The target was a DinB-like domain-containing protein from Deinococcus.

Target sequence: MLYPDGMTHAERLAQSFLAHRTALTTLLSEIPEESATHAPWDGAMTFISLGDHLDASSRGILAALGGQAPSRDVVPSQTLQEARMRLQDSGQQVTAALTALSDEDFARVVPAFGGRQMPVSQLAELLTAHEAHHKGQMWLMARQVGVKPPFFMSM

Starting minibinder sequence: MEYASEQAKLAAELFEAANELKEPEKIKEVAKKILKNLSPEEQEKVVENFLELYFFFSDSPKAIKLMEKLMEEVLKELNE

Predicted complex (target, then binder):
Amino acid sequence: MLYPDGMTHAERLAQSFLAHRTALTTLLSEIPEESATHAPWDGAMTFISLGDHLDASSRGILAALGGQAPSRDVVPSQTLQEARMRLQDSGQQVTAALTALSDEDFARVVPAFGGRQMPVSQLAELLTAHEAHHKGQMWLMARQVGVKPPFFMSM
Amino acid sequence: MEYASEQAKLAAELFEAANELKEPEKIKEVAKKILKNLSPEEQEKVVENFLELYFFFSDSPKAIKLMEKLMEEVLKELNE
């Protein structure tokens, strides 16, 4: 039995984004707080600051859909739990926003990422690629602190 | 590529230069060249669009903070 009957393009991309976000929040739940500020090299992001970065970056799509510039004014999370909760919240909001788009909305061109004119579909794909890029970093970091990571994505 | 404004286009040019040059003082010099004939309001818009790009594509909190500082210096030096 095939399952994609009636699934919109926006729903497919929302599902793809959510798969990456879910793997990330699962990993963060397995990292002990004493490892929260581990960075893989000098000047790199920590588990906490990567979480905050991904949270802020994903909220950028919500700003673009609302015709507003994203905030770069990131208030640092104090714990991994806080960063994880923020990521879950933004993941839910972004997924809901994408899922609610009609095909016409999804094809609409908006200014994003420094005023580039992008279809919402390409914005969603770029966000998902950005998520996957940092997920790879986080999986490596887990090994560095002695945590065996989960599978990197659900099927 | 289409842009919402001339300021967004100039920010994209600065972003490309930053990626190519990598050295802070060279990036600062290009930023001054791009911004010198703009009003302070236009300069601020270019910088904000540029920093939005830099934030998203950088892997380094230190590099992001340095670039924010360098752009503040550029704006200050151009308007002295």

All structures and outcomes here were computational predictions, untested by experiment.

We begin with the binder mutant Phe55→Pro, whose predicted binding was greatly diminished. Phe55, in helix 3, had rested against the target's His53, Ala56, Arg72 and Val74, and without it no reliable complex emerged. Proline lacks a backbone NH, so it may have disrupted the helix as well as removing those contacts.

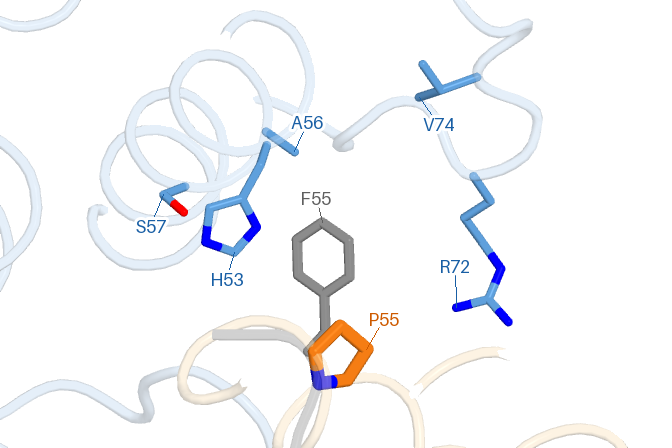
Phe55→Pro near the target's His53, Ala56, Arg72 and Val74, with the old side chain gray, the new one orange and target residues blue. These views use one predicted model apiece and draw its polar contacts as dashes; a bond that most other predictions lack is treated as absent in the text.

Next door, the predicted verdict on Phe56→Trp was that binding held steady. Phe56 had nestled among the target's Ser57, Phe113, Leu126 and His130. Tryptophan kept the backbone hydrogen bond to His130 and traded Leu126 for His53, Ala56 and Arg72. A larger ring apparently fitted without advantage, so phenylalanine stayed.

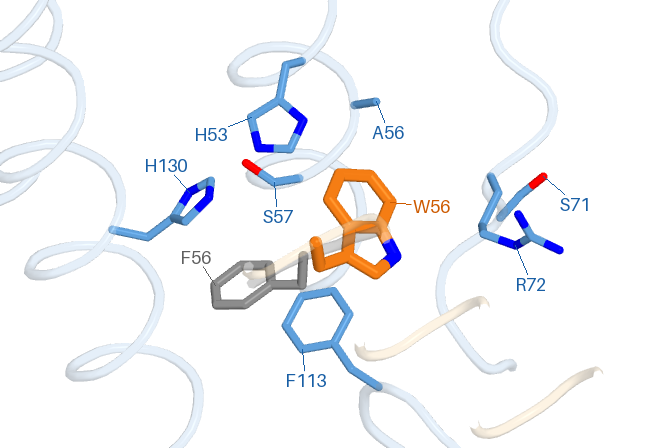
Phe56→Trp among the target's His53, Ser57, Arg72, Phe113 and His130.

With Glu52→Trp, the modelled complex remained about as strong as before. Glu52, also in helix 3, had hydrogen-bonded to the backbone of the target's Phe113 and Gly114. Tryptophan gave up those bonds but spread across Ser57, Gly60, Pro70, Ser71, Arg72 and Phe113. Packing perhaps compensated, and the mutation was not kept.

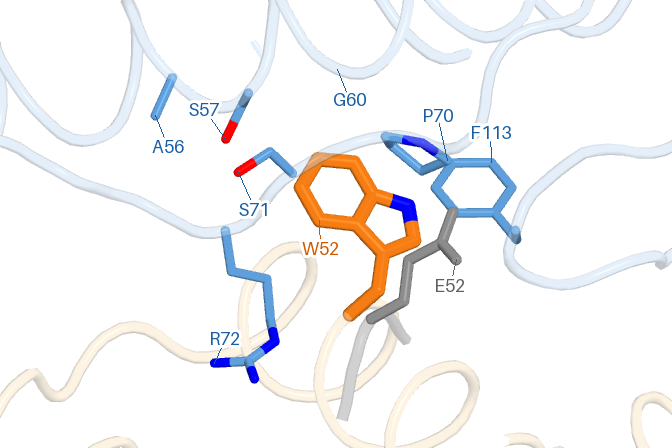
Glu52→Trp beside the target's Pro70, Ser71, Arg72 and Phe113.

So how did Phe56→His compare with the best design so far, still the starting one? It was predicted to bind far more weakly, with no dependable placement on the target. Histidine is smaller and more polar than phenylalanine or tryptophan, and probably suited the greasy patch at the target's Phe113 and Leu126 poorly.

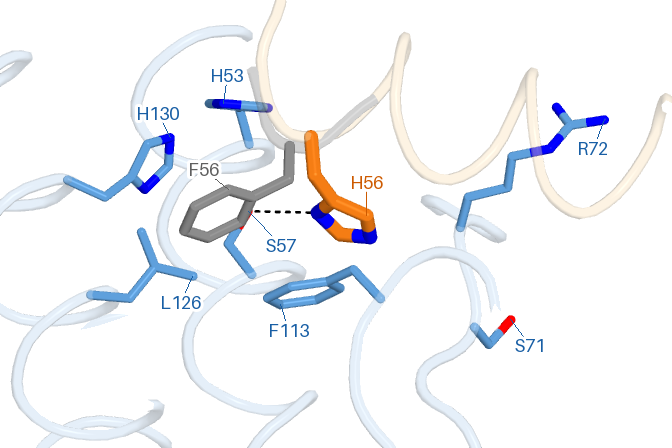
Phe56→His near the target's Ser57, Phe113, Leu126 and His130.

For Glu52→Lys, binding was expected to be much weaker. The binding geometry was uncertain, so the cause can only be inferred. Since tryptophan had been tolerated, losing the acid was probably not enough. More likely, a positive charge was unwelcome near the target's Arg72.

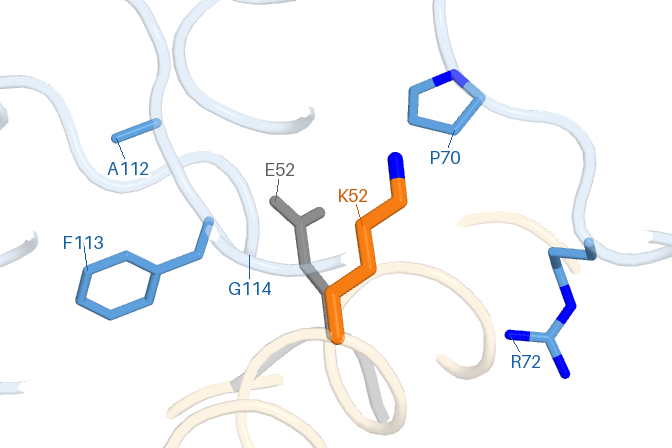
Glu52→Lys near the target's Pro70, Arg72, Phe113 and Gly114.

One helical turn away, Glu48→Lys was set against the best design so far, and its predicted binding was inferior. Glu48 had formed a salt bridge with the target's Arg72, whereas lysine found no lasting partner. The binder's Leu51 also lost Arg72, and Glu52 lost Phe113. Reversing the charge seemed to loosen this edge of the interface.

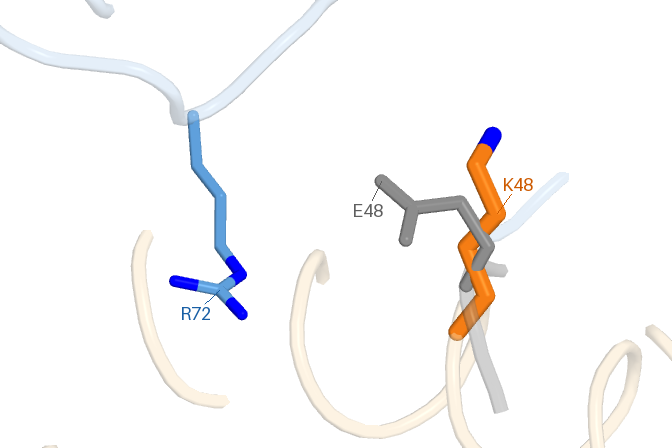
Glu48→Lys beside the target's Arg72.

The mutant combining Glu2→Arg, Leu53→Asp and Phe55→Ala showed diminished predicted binding. Glu2, in the binder's N-terminal loop, had paired backbones with the target's Gln117. Leu53 had leaned on the target's Phe113 and Arg116, and Phe55 on the patch around His53. The mutant could not be placed with confidence, and no single mutation could be blamed.

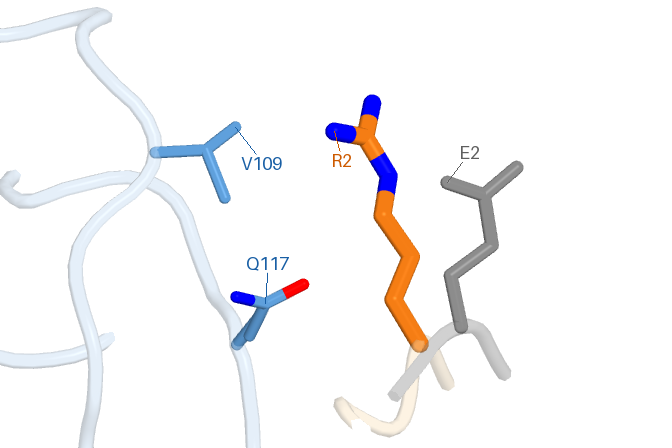
Glu2→Arg near the target's Val109 and Gln117.

The computed verdict on Phe55→Leu was that binding worsened sharply, with no trustworthy complex. Leucine is hydrophobic and comfortable in helices, so helix breaking was an unlikely explanation. In this version of the binder, it may have been a poor substitute for the flat ring lying against the target's His53 and Arg72.

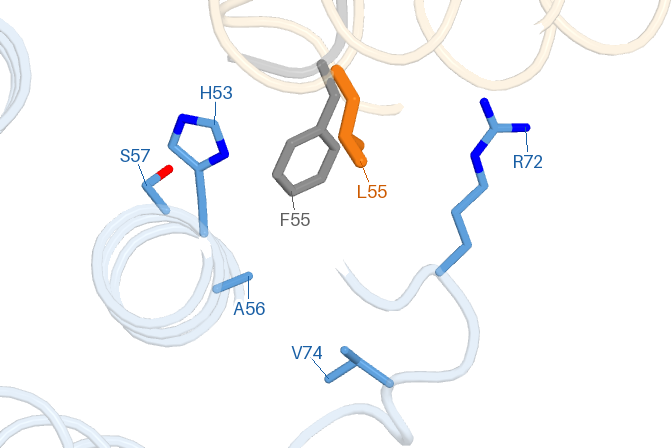
Phe55→Leu near the target's His53, Ala56, Arg72 and Val74.

After Met1→Tyr, the predicted strength of the complex was essentially unchanged. Tyrosine lay against the target's Arg116 just as methionine had, while some helix 3 contacts reshuffled. The tip of the binder seemed to accept either side chain, and methionine stayed.

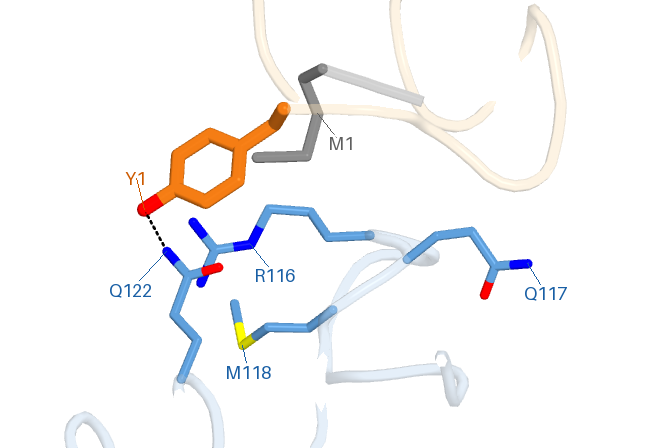
Met1→Tyr near the target's Arg116, Gln117 and Met118.

So, Ala12→Gly versus the best design so far: they were predicted to bind about equally. Ala12, in helix 1, had only grazed the target's Arg116, and glycine made no persistent contact. There was apparently little to lose, and the starting design remained in place.

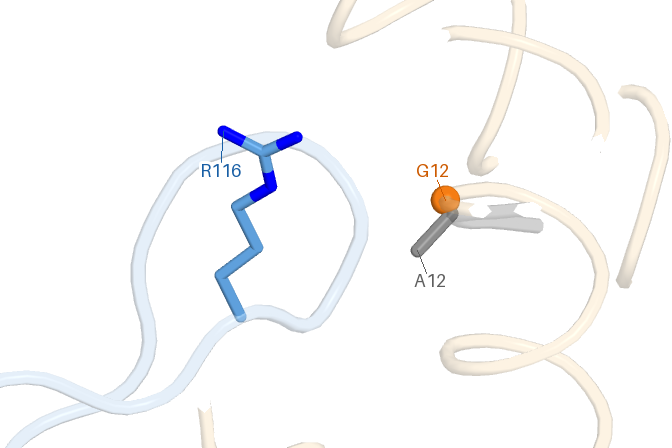
Ala12→Gly near the target's Arg116.

For Asn49→Tyr, Phe55→Glu and Pro61→Asp together, binding was expected to be stronger, and this mutant became the best design so far. In helix 3, Tyr49 extended the asparagine's contact with the target's Gly114 to Gly115, where the lack of side chains presumably left room for a ring. Glu55 merely brushed the target's His53. At the start of helix 4, Pro61 had sat on the target's Ala44 and Met45. Asp61 kept Met45, hydrogen-bonded to the target's Ser49 and paired backbones with Gly43, plausibly using the NH that proline lacks. The binder's Asp59 also gained contacts with Trp41 and Met45.

No mutation could take sole credit. But Phe55 was dispensable in this combination, perhaps because the new contacts made up for it.

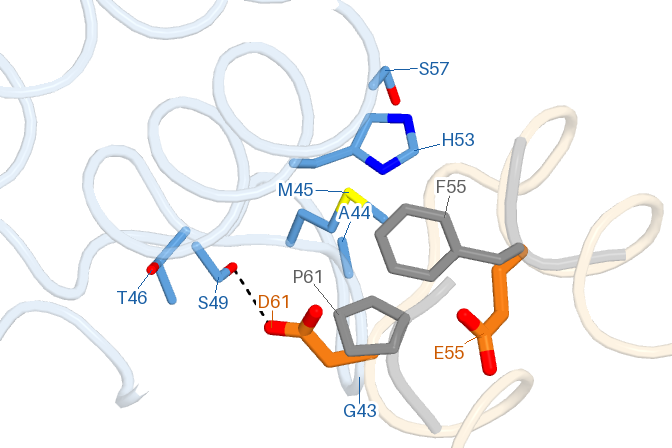
Pro61→Asp and Phe55→Glu near the target's Gly43, Met45, Ser49 and His53.

Met1→Tyr, Tyr3→His and Asp61→Val were tested together against that new design, and predicted binding was inferior. Tyr1 only skimmed the target's Gln117, and His3 lost the tyrosine's hold on Arg116. The binder's Glu2 and Ala4 lost their backbone hydrogen bonds to Gln117 and Gly115. Val61 kept Gly43 and Met45 but could not hydrogen-bond to Ser49. Losses at either site could have been responsible.

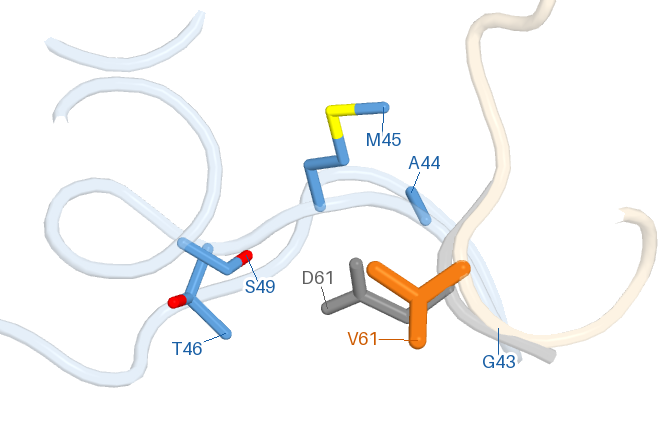
Asp61→Val near the target's Gly43, Met45 and Ser49.

In the mutant carrying Tyr3→Phe, Phe57→Tyr and Asp59→Tyr, predicted binding was preserved. Phe3 still lay on the target's Arg116, suggesting that the hydroxyl was unnecessary. In helix 3, Tyr57 exchanged contact with Phe113 for packing and a hydrogen bond with Arg116. In the following loop, Tyr59 kept Trp41 but lost the backbone bond to Met45. Gains and losses may have cancelled, and none of these mutations was carried forward.

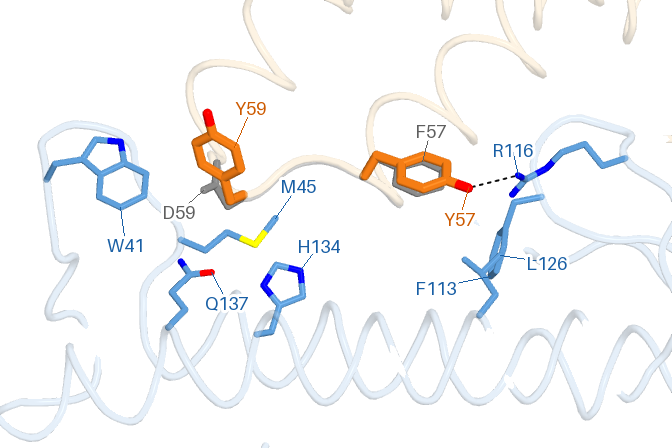
Asp59→Tyr and Phe57→Tyr near the target's Trp41, Met45, Phe113 and Arg116.

The predicted verdict on Ala4→Glu was that binding improved, making this the best design so far. Like alanine, glutamate touched the target's Gly115 and hydrogen-bonded to it through the backbone, but it also reached Gln117. No salt bridge appeared, so the longer side chain probably helped by seating the N-terminal loop more fully on the target's strand.

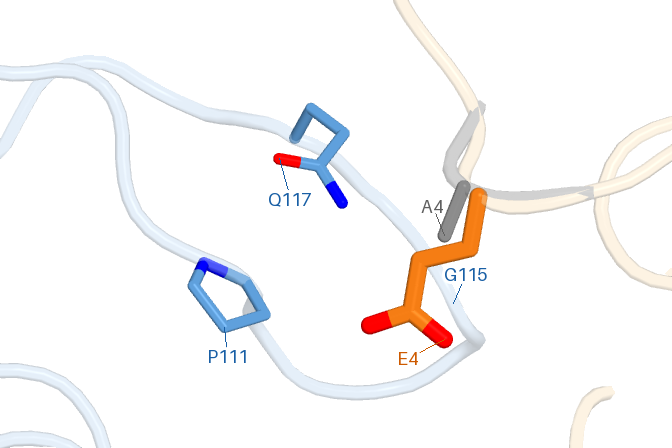
Ala4→Glu beside the target's Pro111, Gly115 and Gln117.

With Ala12→Gly in this newer background, the modelled complex stayed about as strong. Neither residue made a stable contact with the target, consistent with a position outside the interface. Alanine was retained.

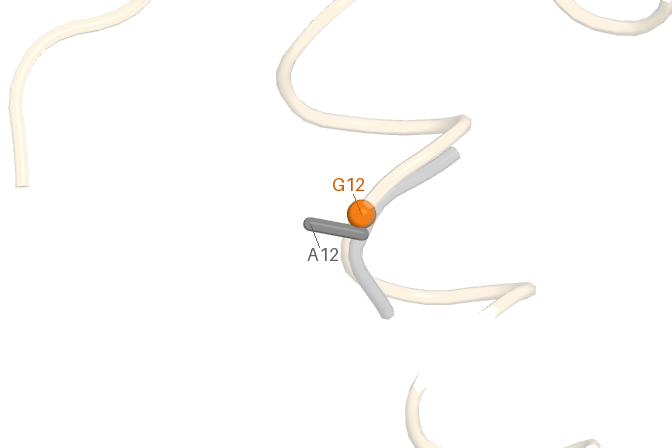
Ala12→Gly, with no target residue close enough to be drawn.

So, Met1→His, Phe56→Lys and Lys62→Arg together versus the best design so far: the mutant was predicted to bind far more weakly, and no credible complex formed. Met1 had touched the target's Arg116, while Lys62, in helix 4, had made a salt bridge to Asp42 and a backbone bond to Gly43. Replacing Phe56 with a charge beside the target's Phe113 and Leu126 was the likeliest problem, given the histidine result there, though this mutant did not isolate it.

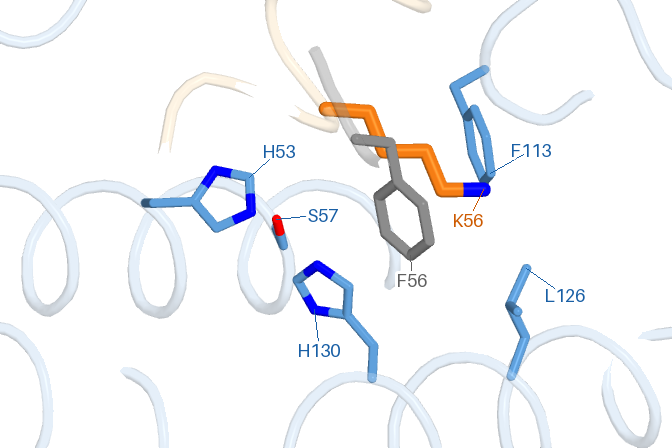
Phe56→Lys, laid onto the earlier design's pose, near the target's Phe113, Leu126 and His130.

For Leu53→Ser, binding was expected to be stronger, and the mutation was kept. Leucine had pressed against the target's Phe113, Gly114 and Arg116, whereas serine hydrogen-bonded to Arg116. The binder's Met1 also gained contact with Met118, while Glu2 lost its packing on Gln117. A small, neutral hydroxyl apparently suited this spot better than hydrophobic bulk. The earlier aspartate here had come with other mutations and offered no clean comparison.

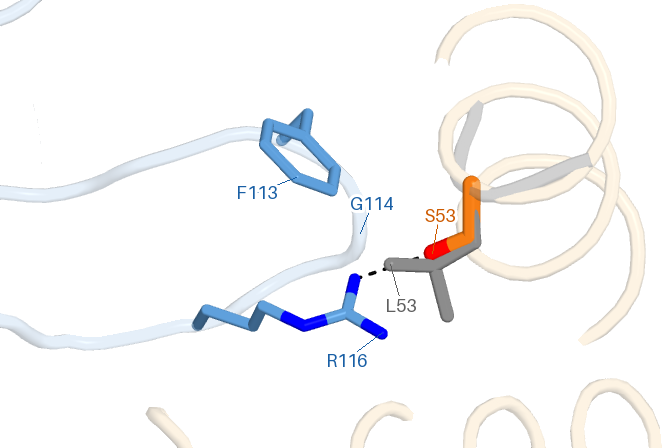
Leu53→Ser beside the target's Phe113, Gly114 and Arg116.

That mutant was the best design overall. It carried Ala4→Glu, Asn49→Tyr, Leu53→Ser, Phe55→Glu and Pro61→Asp, and was predicted to bind far better than the starting design, with a confidently modelled interface.

Final sequence: MEYESEQAKLAAELFEAANELKEPEKIKEVAKKILKNLSPEEQEKVVEYFLESYEFFSDSDKAIKLMEKLMEEVLKELNE

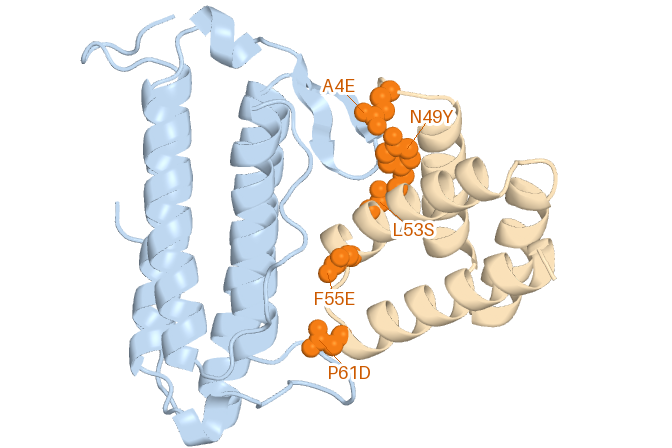
The whole final complex, with the target pale blue, the binder pale orange and side chains that differ from the start as orange spheres.

So what did this target want? At the centre, the predictions favored a large hydrophobic aromatic at binder position 56, against the target's Phe113, Leu126 and His130, with Phe57 alongside. Along the target's Gly114 to Met118, they favored backbone pairing from binder positions 2 and 4, a longer side chain such as glutamate at 4, and serine at 53 to meet Arg116. The best design also had aromatics at 3 and 49 there. At the target's Trp41 to Ser49, the favored arrangement used hydrogen bonds from binder residues 59 to 62, including Asp61 to Ser49, plus the salt bridge from Lys62 to Asp42. Tyr49 and Asp61, however, were only introduced together with Glu55.

The predictions argued against histidine, and probably lysine, at binder position 56. In the starting design they also disfavored lysine at 48 or 52, near the target's Arg72, and proline or leucine at 55. The best design no longer relied on Arg72 or a ring at 55, so those cautions may depend on the rest of the interface.